# Substitutions in an antibody Fv directed at a four-helix bundle copper-binding protein

The binder covers a mostly helical surface of a four-helix bundle copper-binding protein from Priestia, spanning the target's C-terminal helix and its neighboring N-terminus. Small nonpolar side chains lie here among charged and polar ones. All structures are computed, so every effect on binding is a prediction rather than a measurement.

Target sequence: MTKQECLKALRQCLAACNTCYTECLKEKDINHMRECIKTDRQCAMIVSLTMKTIELEGSFVKETCELCAMVCDQCAKECEKHDPPHCKECAQACKVCAAACRELVA

Starting Fv: VH: EVQLLESGGGLEQPGGSLRLSCVVSGFTVSDRAMNWVRQAPGKGLEWVAIIKANSDTTYHADSVKGRFTISRDDSKNTLFLQMNNLRAEDTAVYYCTTDKYSSDDTGMAFWGQGTLVTVSS VL: DIVMTQSPLSLPVSPGEPASISCRSTQSLKKYGTDLLDWYLQKPGQSPQLLIYLNFLRLSGVPDRFSGSGSGTYFTLKISRVEAEDFGVYYCVQGLQLPYTFGQGTKLEIK

Modelled complex:
């Protein structure tokens, strides 16, 4: 796994989480989407941090990638519970991102 | 360290039965999807069966459906393949496999060394 | 079932030369923007080993001379400079739907 391949997965995951967050807020039954909305927001924040940490080649890249993978797994698991395509797309992007982060720092 | 160790292969006659075992170490057998994959001598790879992570949900290839049953025993941390009504075309090395992470889409990263099943008259 | 067709079936190569192996599927392997296509190497006398999963994720410990490319129904595994340890049979596998199906294999062998 190269740095650039991992960053591509992170960018796609960030975009998918933000899209899922925004589209979940448009759902007729927002209460059904509360946990998905929260998880999308959390995942987007950690993914953004992880991208910056990798780009800086800074301290704690390994720990940050490990945290990002855990948060992305949680987000994927929550989004898979829901039928809308933006939830399925987010779940898949998060799975890929978690795998990429783990392979980068393995 | 993840390790997968198959056993239970051997020589059997058509119509016979065998039970393959795969002892798992380094993770709990129920935490990951587990597969059986076989390879006939000099041939390619064929997926045989899967048992899903944290579930009793199983699927089998059409070529073995109704004859083979995948299962696991969490207390022994062991995956099984019960093979009934064996046919000559079931002759193969049987591998147990799992993914590297607790995710359904990460591919079969860990493979045992395989156990040989021979079915002949 | 999704049929996976590899080409070539045999590929003679001298060490130090590049190698390229293709894999075609009878339908798109894309699930929500991700191609569910894996590559394996089986060295003589050994179990298969995963090289690349999800088309582009190189497994930790796999040398960077291996790369996967392609999308949808056509995929390529490239080895930029073949090493002695690279000889064996390469398989592509689709993970989109059950039954998981393998290509017929490509034997990379010394020219």
């Amino acid at each position: 796994m190269t740095k650039q391949e991992c960053l591509k997965a992170l960018r796609q995951c960030l975009a998918a989480c933000n899209t899922c967050y925004t589209e979940c807020l448009k759902e007729k039954d927002i209460n059904h989407m509360r946990e998905c909305i929260k998880t999308d927001r959390q995942c987007a924040m950690i993914v953004s941090l992880t991208m910056k940490t990798i780009e800086l080649e800074g301290s704690f890249v390994k720990e940050t990638c490990e945290l990002c993978a855990m948060v992305c797994d949680q987000c994927a698991k929550e989004c898979e519970k829901h039928d809308p395509p933006h939830c399925k797309e987010c779940a898949q992007a998060c799975k890929v991102c978690a795998a990429a982060c783990r392979e980068l720092v393995a | 360290e993840v390790q997968l160790l198959e056993s239970g292969g051997g020589l059997e006659q058509p119509g016979g039965s065998l039970r393959l075992s795969c002892v798992v170490s380094g993770f709990t057998v129920s935490d990951r999807a587990m597969n059986w994959v076989r390879q006939a001598p000099g041939k390619g790879l064929e997926w045989v069966a899967i048992i899903k992570a944290n579930s009793d949900t199983t699927y089998h290839a059409d070529s073995v459906k109704g004859r083979f049953t995948i299962s696991r025993d969490d207390s022994k941390n062991t995956l099984f393949l019960q093979m009934n009504n064996l046919r000559a075309e079931d002759t193969a090395v049987y591998y147990c496999t799992t993914d590297k992470y607790s995710s359904d889409d990460t591919g079969m990263a860990f493979w045992g060394q395989g156990t040989l099943v021979t079915v002949s008259s | 079932d999704i049929v996976m067709t590899q080409s070539p079936l045999s590929l003679p190569v001298s060490p130090g030369e590049p190698a390229s192996i293709s894999c075609r599927s009878t339908q798109s392997l894309k699930k929500y923007g991700t191609d569910l296509l894996d590559w394996y190497l089986q060295k003589p006398g050994q179990s298969p080993q995963l090289l690349i999963y999800l088309n582009f994720l190189r497994l930790s410990g796999v040398p960077d001379r291996f790369s996967g490319s392609g999308s949808g129904t056509y995929f390529t595994l490239k080895i930029s400079r073949v090493e002695a340890e690279d000889f064996g049979v390469y398989y592509c596998v689709q993970g989109l739907q059950l039954p998981y199906t393998f290509g017929q294999g490509t034997k990379l062998e010394i020219k």

Numbering is sequential along each chain. Binder residues are marked heavy-chain or light-chain, and each mutant is compared with the parent sequence, the best design up to that point.

## Heavy-chain K100R and light-chain L57I

Heavy-chain Lys100, in CDR-H3, forms a salt bridge with target Glu103. Light-chain Leu57, in CDR-L2, rests on target Met1, Ala99 and Ala100. Following K100R and L57I, the complex is predicted to be more stable, and both are carried forward.

Arg100 keeps the salt bridge and also packs against Glu103, while Ile57 trades Ala100 for Glu103. Light-chain Leu54 gains contact with target Val96. Closer packing around Glu103 may explain the gain, though neither substitution is isolated.

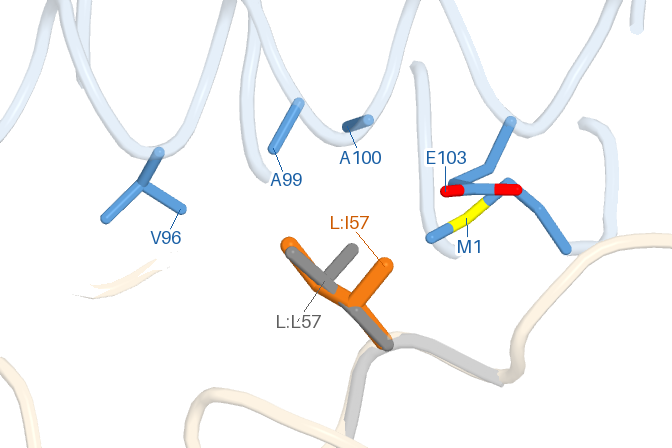
Light-chain L57I is shown with the old side chain in gray, the new one in orange, and target Met1, Val96, Ala99, Ala100 and Glu103 in blue. Here and below, any dashes link polar atoms that lie close in one sampled model; the text follows the consensus of the predictions, so the two can differ.

## Light-chain T34H and Y53K

Light-chain Thr34, in CDR-L1, contacts target Gln92 and Val96. Light-chain Tyr53, a framework residue, lies against target Ala99 and Glu103 and hydrogen-bonds to the latter. With T34H and Y53K, the binder is expected to bind more weakly than the parent sequence.

His34 keeps Val96 and hydrogen-bonds to target Gln12 but leaves Gln92. Lys53 finds no lasting partner, although its charge complements Glu103. Losing the tyrosine's contacts plausibly contributes.

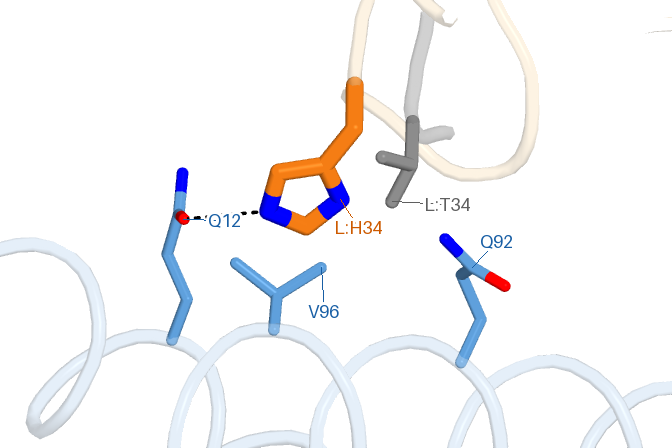
Light-chain T34H is shown with target Gln12, Gln92 and Val96.

## Light-chain Y32F and L59S

Light-chain Tyr32, in CDR-L1, lies across target Lys88, Glu89 and Gln92, while light-chain Leu59, in CDR-L2, only grazes target Glu103. Bearing Y32F and L59S, the binder is predicted to bind much less strongly.

The mutant cannot be placed reliably on the target. The tyrosine hydroxyl may suit its polar surroundings, or Leu59 may support its loop, but these possibilities cannot be separated.

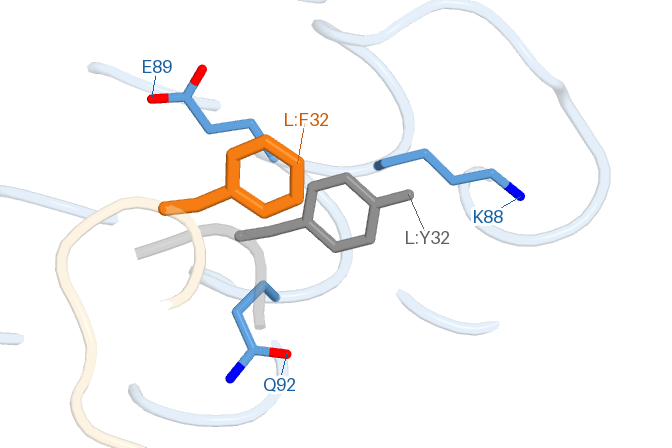
Light-chain Y32F is shown with target Lys88, Glu89 and Gln92.

## Heavy-chain Y101M

Heavy-chain Tyr101, in CDR-H3, packs against target Arg102 and hydrogen-bonds to Glu103. Y101M probably impairs binding.

Met101 still meets Arg102, but the hydrogen bond is gone. Methionine offers neither a side-chain donor nor a flat ring to lay against arginine, and both may matter.

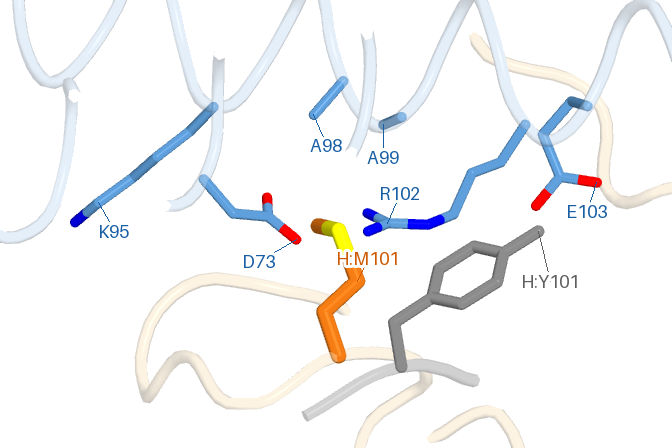
Heavy-chain Y101M is shown with target Asp73, Lys95, Ala98, Ala99, Arg102 and Glu103.

## Light-chain F56D

Light-chain Phe56, in CDR-L2, sits on target Val96. Introducing F56D is predicted to lower binding sharply.

No dependable binding geometry emerges. Aspartate likely fails because it removes the nonpolar cover over Val96 and brings negative charge near target Glu5.

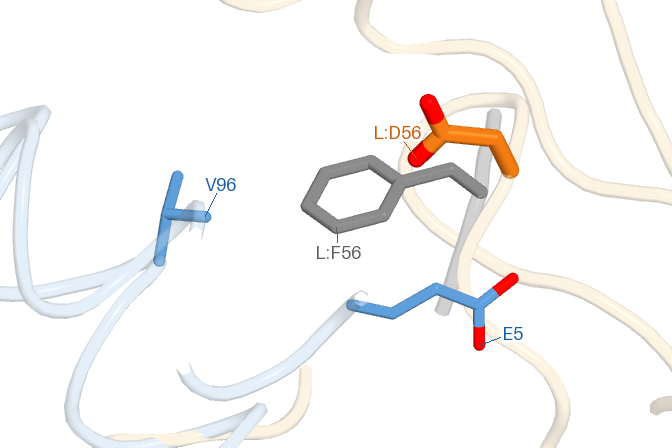
Light-chain F56D, laid onto the earlier design's pose, is shown with target Glu5 and Val96.

## Light-chain R58Y

Light-chain Arg58, in CDR-L2, brushes target Met1, Thr2, Glu5 and Glu103. Following R58Y, the modeled complex is far less stable.

Tyr58 remains peripheral. Elsewhere, light-chain Tyr53 loses its hydrogen bond to Glu103 and light-chain Thr34 leaves target Gln92, although heavy-chain Tyr101 gains target Ala99. A positive charge near the two glutamates may help seat the binder even without close contact.

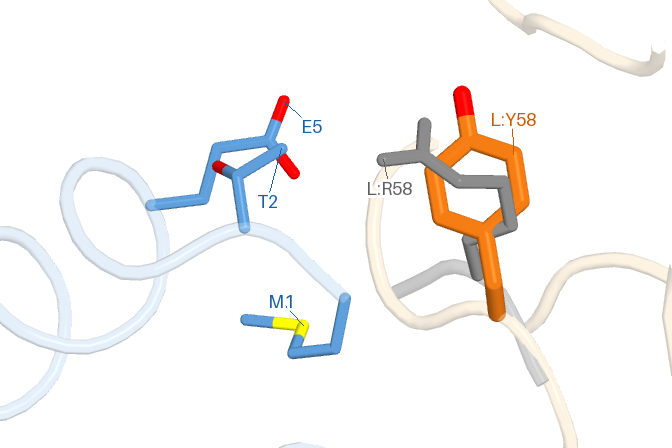
Light-chain R58Y is shown with target Met1, Thr2 and Glu5.

## Heavy-chain Y101D

The parent sequence retains heavy-chain Tyr101 against target Arg102 and Glu103. With Y101D, the binder is computed to bind more weakly.

Asp101 packs against Arg102 and forms a salt bridge with it, but loses the hydrogen bond to Glu103. The ion pair apparently cannot replace the ring and its donor, perhaps partly because Glu103 repels aspartate.

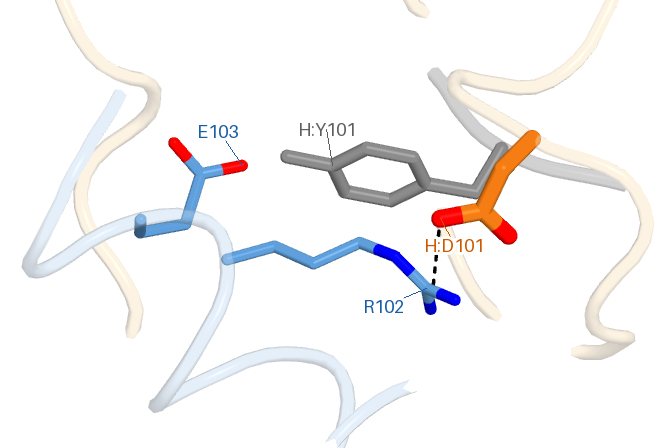
Heavy-chain Y101D is shown with target Arg102 and Glu103.

## Heavy-chain Y101R and light-chain I57Y

Heavy-chain Tyr101 spans target Arg102 and Glu103, and light-chain Ile57 fits against target Met1, Ala99 and Glu103. Bearing Y101R and I57Y, the binder is expected to bind far less strongly.

Its position on the target becomes uncertain. Arg101 could repel Arg102, and Tyr57 could crowd a site suited to a smaller side chain. Either or both may be responsible.

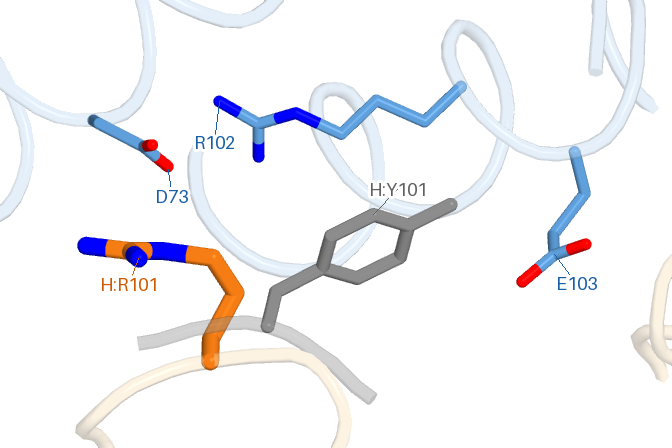
Heavy-chain Y101R, laid onto the earlier design's pose, is shown with target Asp73, Arg102 and Glu103.

## Light-chain F56Y and I57L

Light-chain Phe56 covers target Val96, beside light-chain Ile57 on target Met1, Ala99 and Glu103. Together, F56Y and the reversion I57L probably impair binding.

Tyr56 moves to target Glu5 and Lys8, while Leu57 contacts Met1 and Ala100. Light-chain Leu54 also leaves Val96. The hydroxyl may draw the ring toward polar neighbors, but the reversion could also account for the loss.

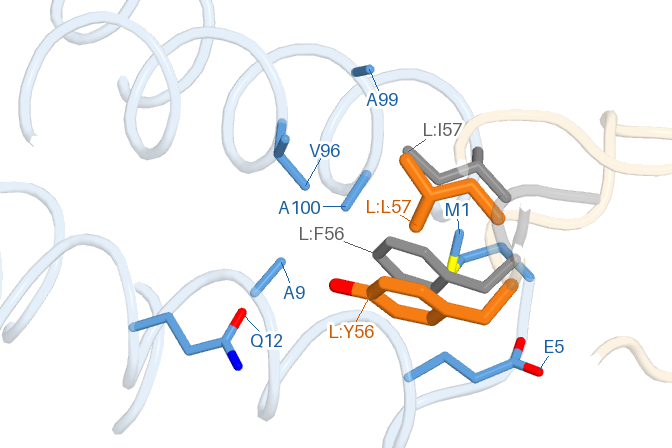
Light-chain F56Y and I57L are shown with target Met1, Glu5, Ala9, Gln12, Val96, Ala99 and Ala100.

## Light-chain T34N

Light-chain Thr34 nestles against target Gln92 and Val96. Introducing T34N is expected to lower binding greatly.

The mutant has no well-defined placement. Asparagine lacks threonine's branched shape and methyl group, which may be what suits the nonpolar Val96.

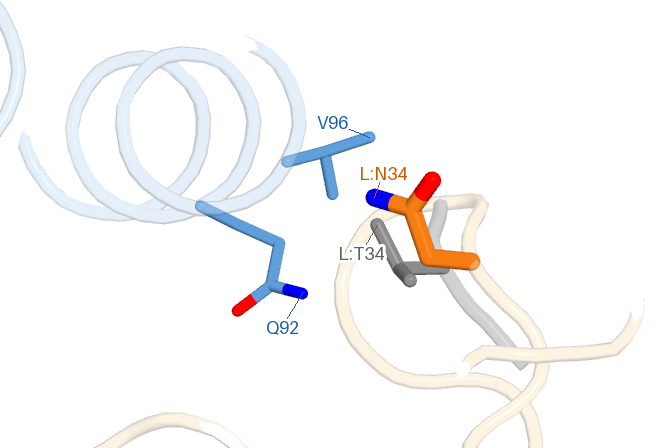
Light-chain T34N is shown with target Gln92 and Val96.

## Heavy-chain D104S and light-chain F56W

Heavy-chain Asp104, in CDR-H3, has no persistent target contact, and light-chain Phe56 rests on target Val96. Following D104S and F56W, the complex is predicted to be more stable, and both enter the parent sequence.

Trp56 reaches target Met1, Glu5 and Ala9, while Ser104 just touches target Lys95. Light-chain Ile57 loses target Ala99. The broad indole plausibly covers more of the N-terminal surface, although the serine may share the credit.

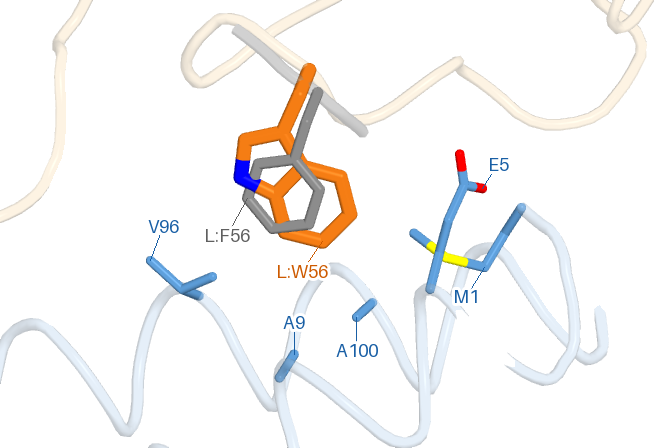
Light-chain F56W is shown with target Met1, Glu5, Ala9, Val96 and Ala100.

## Heavy-chain Y101W with light-chain L29V and L37V

Heavy-chain Tyr101 engages target Arg102 and Glu103, whereas light-chain Leu29 and Leu37, in CDR-L1, make no sustained target contact. With Y101W, L29V and L37V, the binder is predicted to bind more strongly, and all three are retained.

Trp101 preserves the hydrogen bond to Glu103 and packs against both target residues. Like tyrosine, it combines a ring with a donor, and its larger surface may help. The valines stay off the target, but indirect effects remain possible.

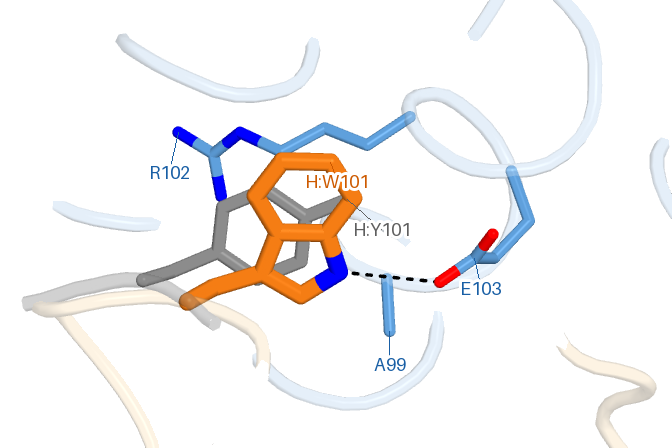
Heavy-chain Y101W is shown with target Ala99, Arg102 and Glu103.

## Light-chain Y32I and L36V

Light-chain Tyr32 contacts target Lys88, Glu89 and Gln92, and light-chain Leu36, also in CDR-L1, skims Gln92. Bearing Y32I and L36V, the binder is modeled as binding less strongly.

Ile32 keeps the tyrosine's partners, but Val36 loses touch with the target, and light-chain Thr34 and Leu54 both leave target Val96. The smaller side chains may alter how the loop sits, loosening nearby packing.

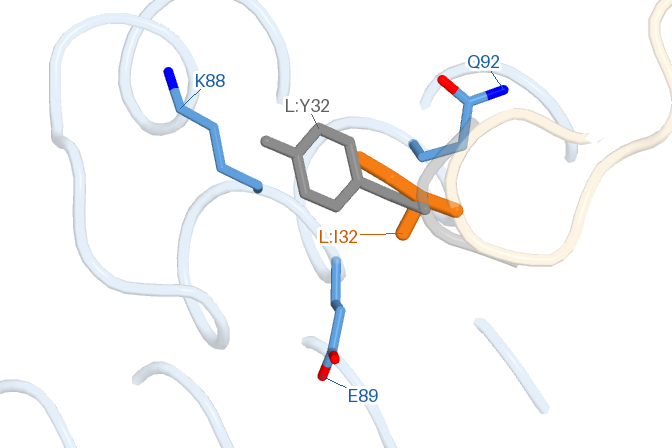
Light-chain Y32I is shown with target Lys88, Glu89 and Gln92.

## Light-chain Y53P

Light-chain Tyr53 packs against target Ala99 and Glu103 and hydrogen-bonds to the glutamate. Y53P probably impairs binding severely.

Pro53 makes no stable contact. Light-chain Thr34 and Leu54 lose target Val96, and light-chain Ile57 loses Glu103. New contacts from heavy-chain Trp101 to Ala99 and light-chain Leu59 to Glu103 evidently fail to compensate. Besides removing the ring and hydroxyl, proline may distort the backbone leading into CDR-L2.

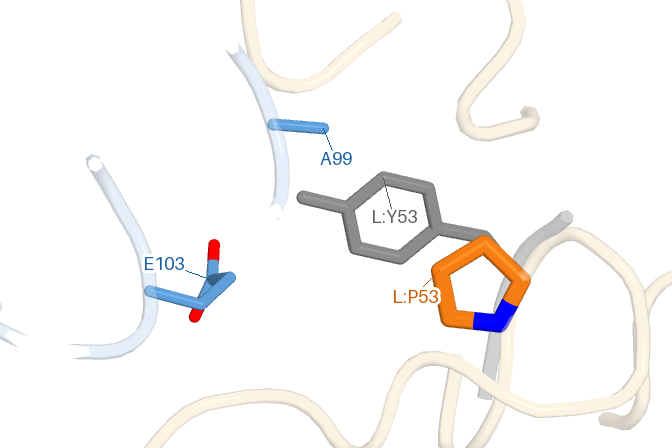
Light-chain Y53P is shown with target Ala99 and Glu103.

## Heavy-chain D99T

Heavy-chain Asp99, in CDR-H3, has no lasting contact with the target. Introducing D99T is predicted to raise binding, and the substitution is kept.

Thr99 also stays clear of the target. Heavy-chain Asp105 now packs against target Lys95, though it also approaches the like-charged Glu80. The contacts offer no direct explanation, and a shift in the loop is one possibility.

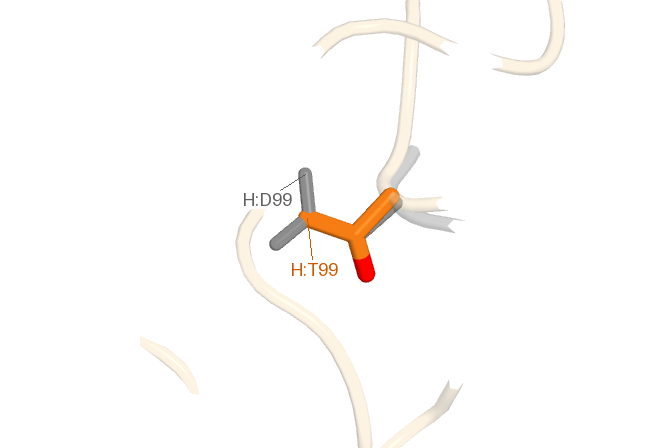
Heavy-chain D99T is shown, with no target residue close enough to be drawn.

## Final design and the preferences of the target

The best design carries heavy-chain D99T, K100R, Y101W and D104S and light-chain L29V, L37V, F56W and L57I. It is predicted to bind far better than the starting Fv, with a confidently modeled interface.

Final Fv: VH: EVQLLESGGGLEQPGGSLRLSCVVSGFTVSDRAMNWVRQAPGKGLEWVAIIKANSDTTYHADSVKGRFTISRDDSKNTLFLQMNNLRAEDTAVYYCTTTRWSSSDTGMAFWGQGTLVTVSS VL: DIVMTQSPLSLPVSPGEPASISCRSTQSVKKYGTDLVDWYLQKPGQSPQLLIYLNWIRLSGVPDRFSGSGSGTYFTLKISRVEAEDFGVYYCVQGLQLPYTFGQGTKLEIK

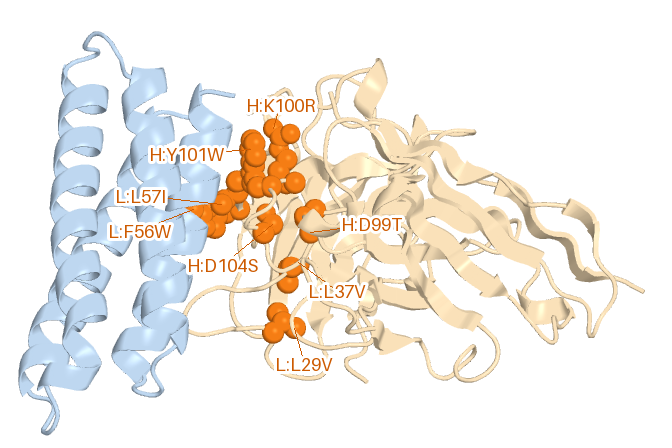
The final complex is shown with the target in pale blue, the binder in pale orange, and side chains that differ from the start as orange spheres.

The predictions favor surrounding target Glu103 with a positive side chain at heavy-chain 100 and donor-bearing aromatics at heavy-chain 101 and light-chain 53, supported by a backbone hydrogen bond from light-chain Ser60. At the edges, heavy-chain Ser103 hydrogen-bonds to target Asp73 and Arg102, while heavy-chain Asp105 and light-chain Arg58 pair with target Lys95 and Glu5, respectively.

Across target Met1, Ala9, Val96 and Ala99, the models favor largely nonpolar cover: a large ring at light-chain 56, aliphatic residues at light-chain 54 and 57, and threonine at light-chain 34. Light-chain Tyr32 appears suited to the polar patch around target Gln92.

The predictions argue against losing the ring at heavy-chain 101 or light-chain 53, even for a complementary charge. They also disfavor aspartate at light-chain 56, asparagine at light-chain 34, and exchanging the positive charge of light-chain Arg58 for tyrosine.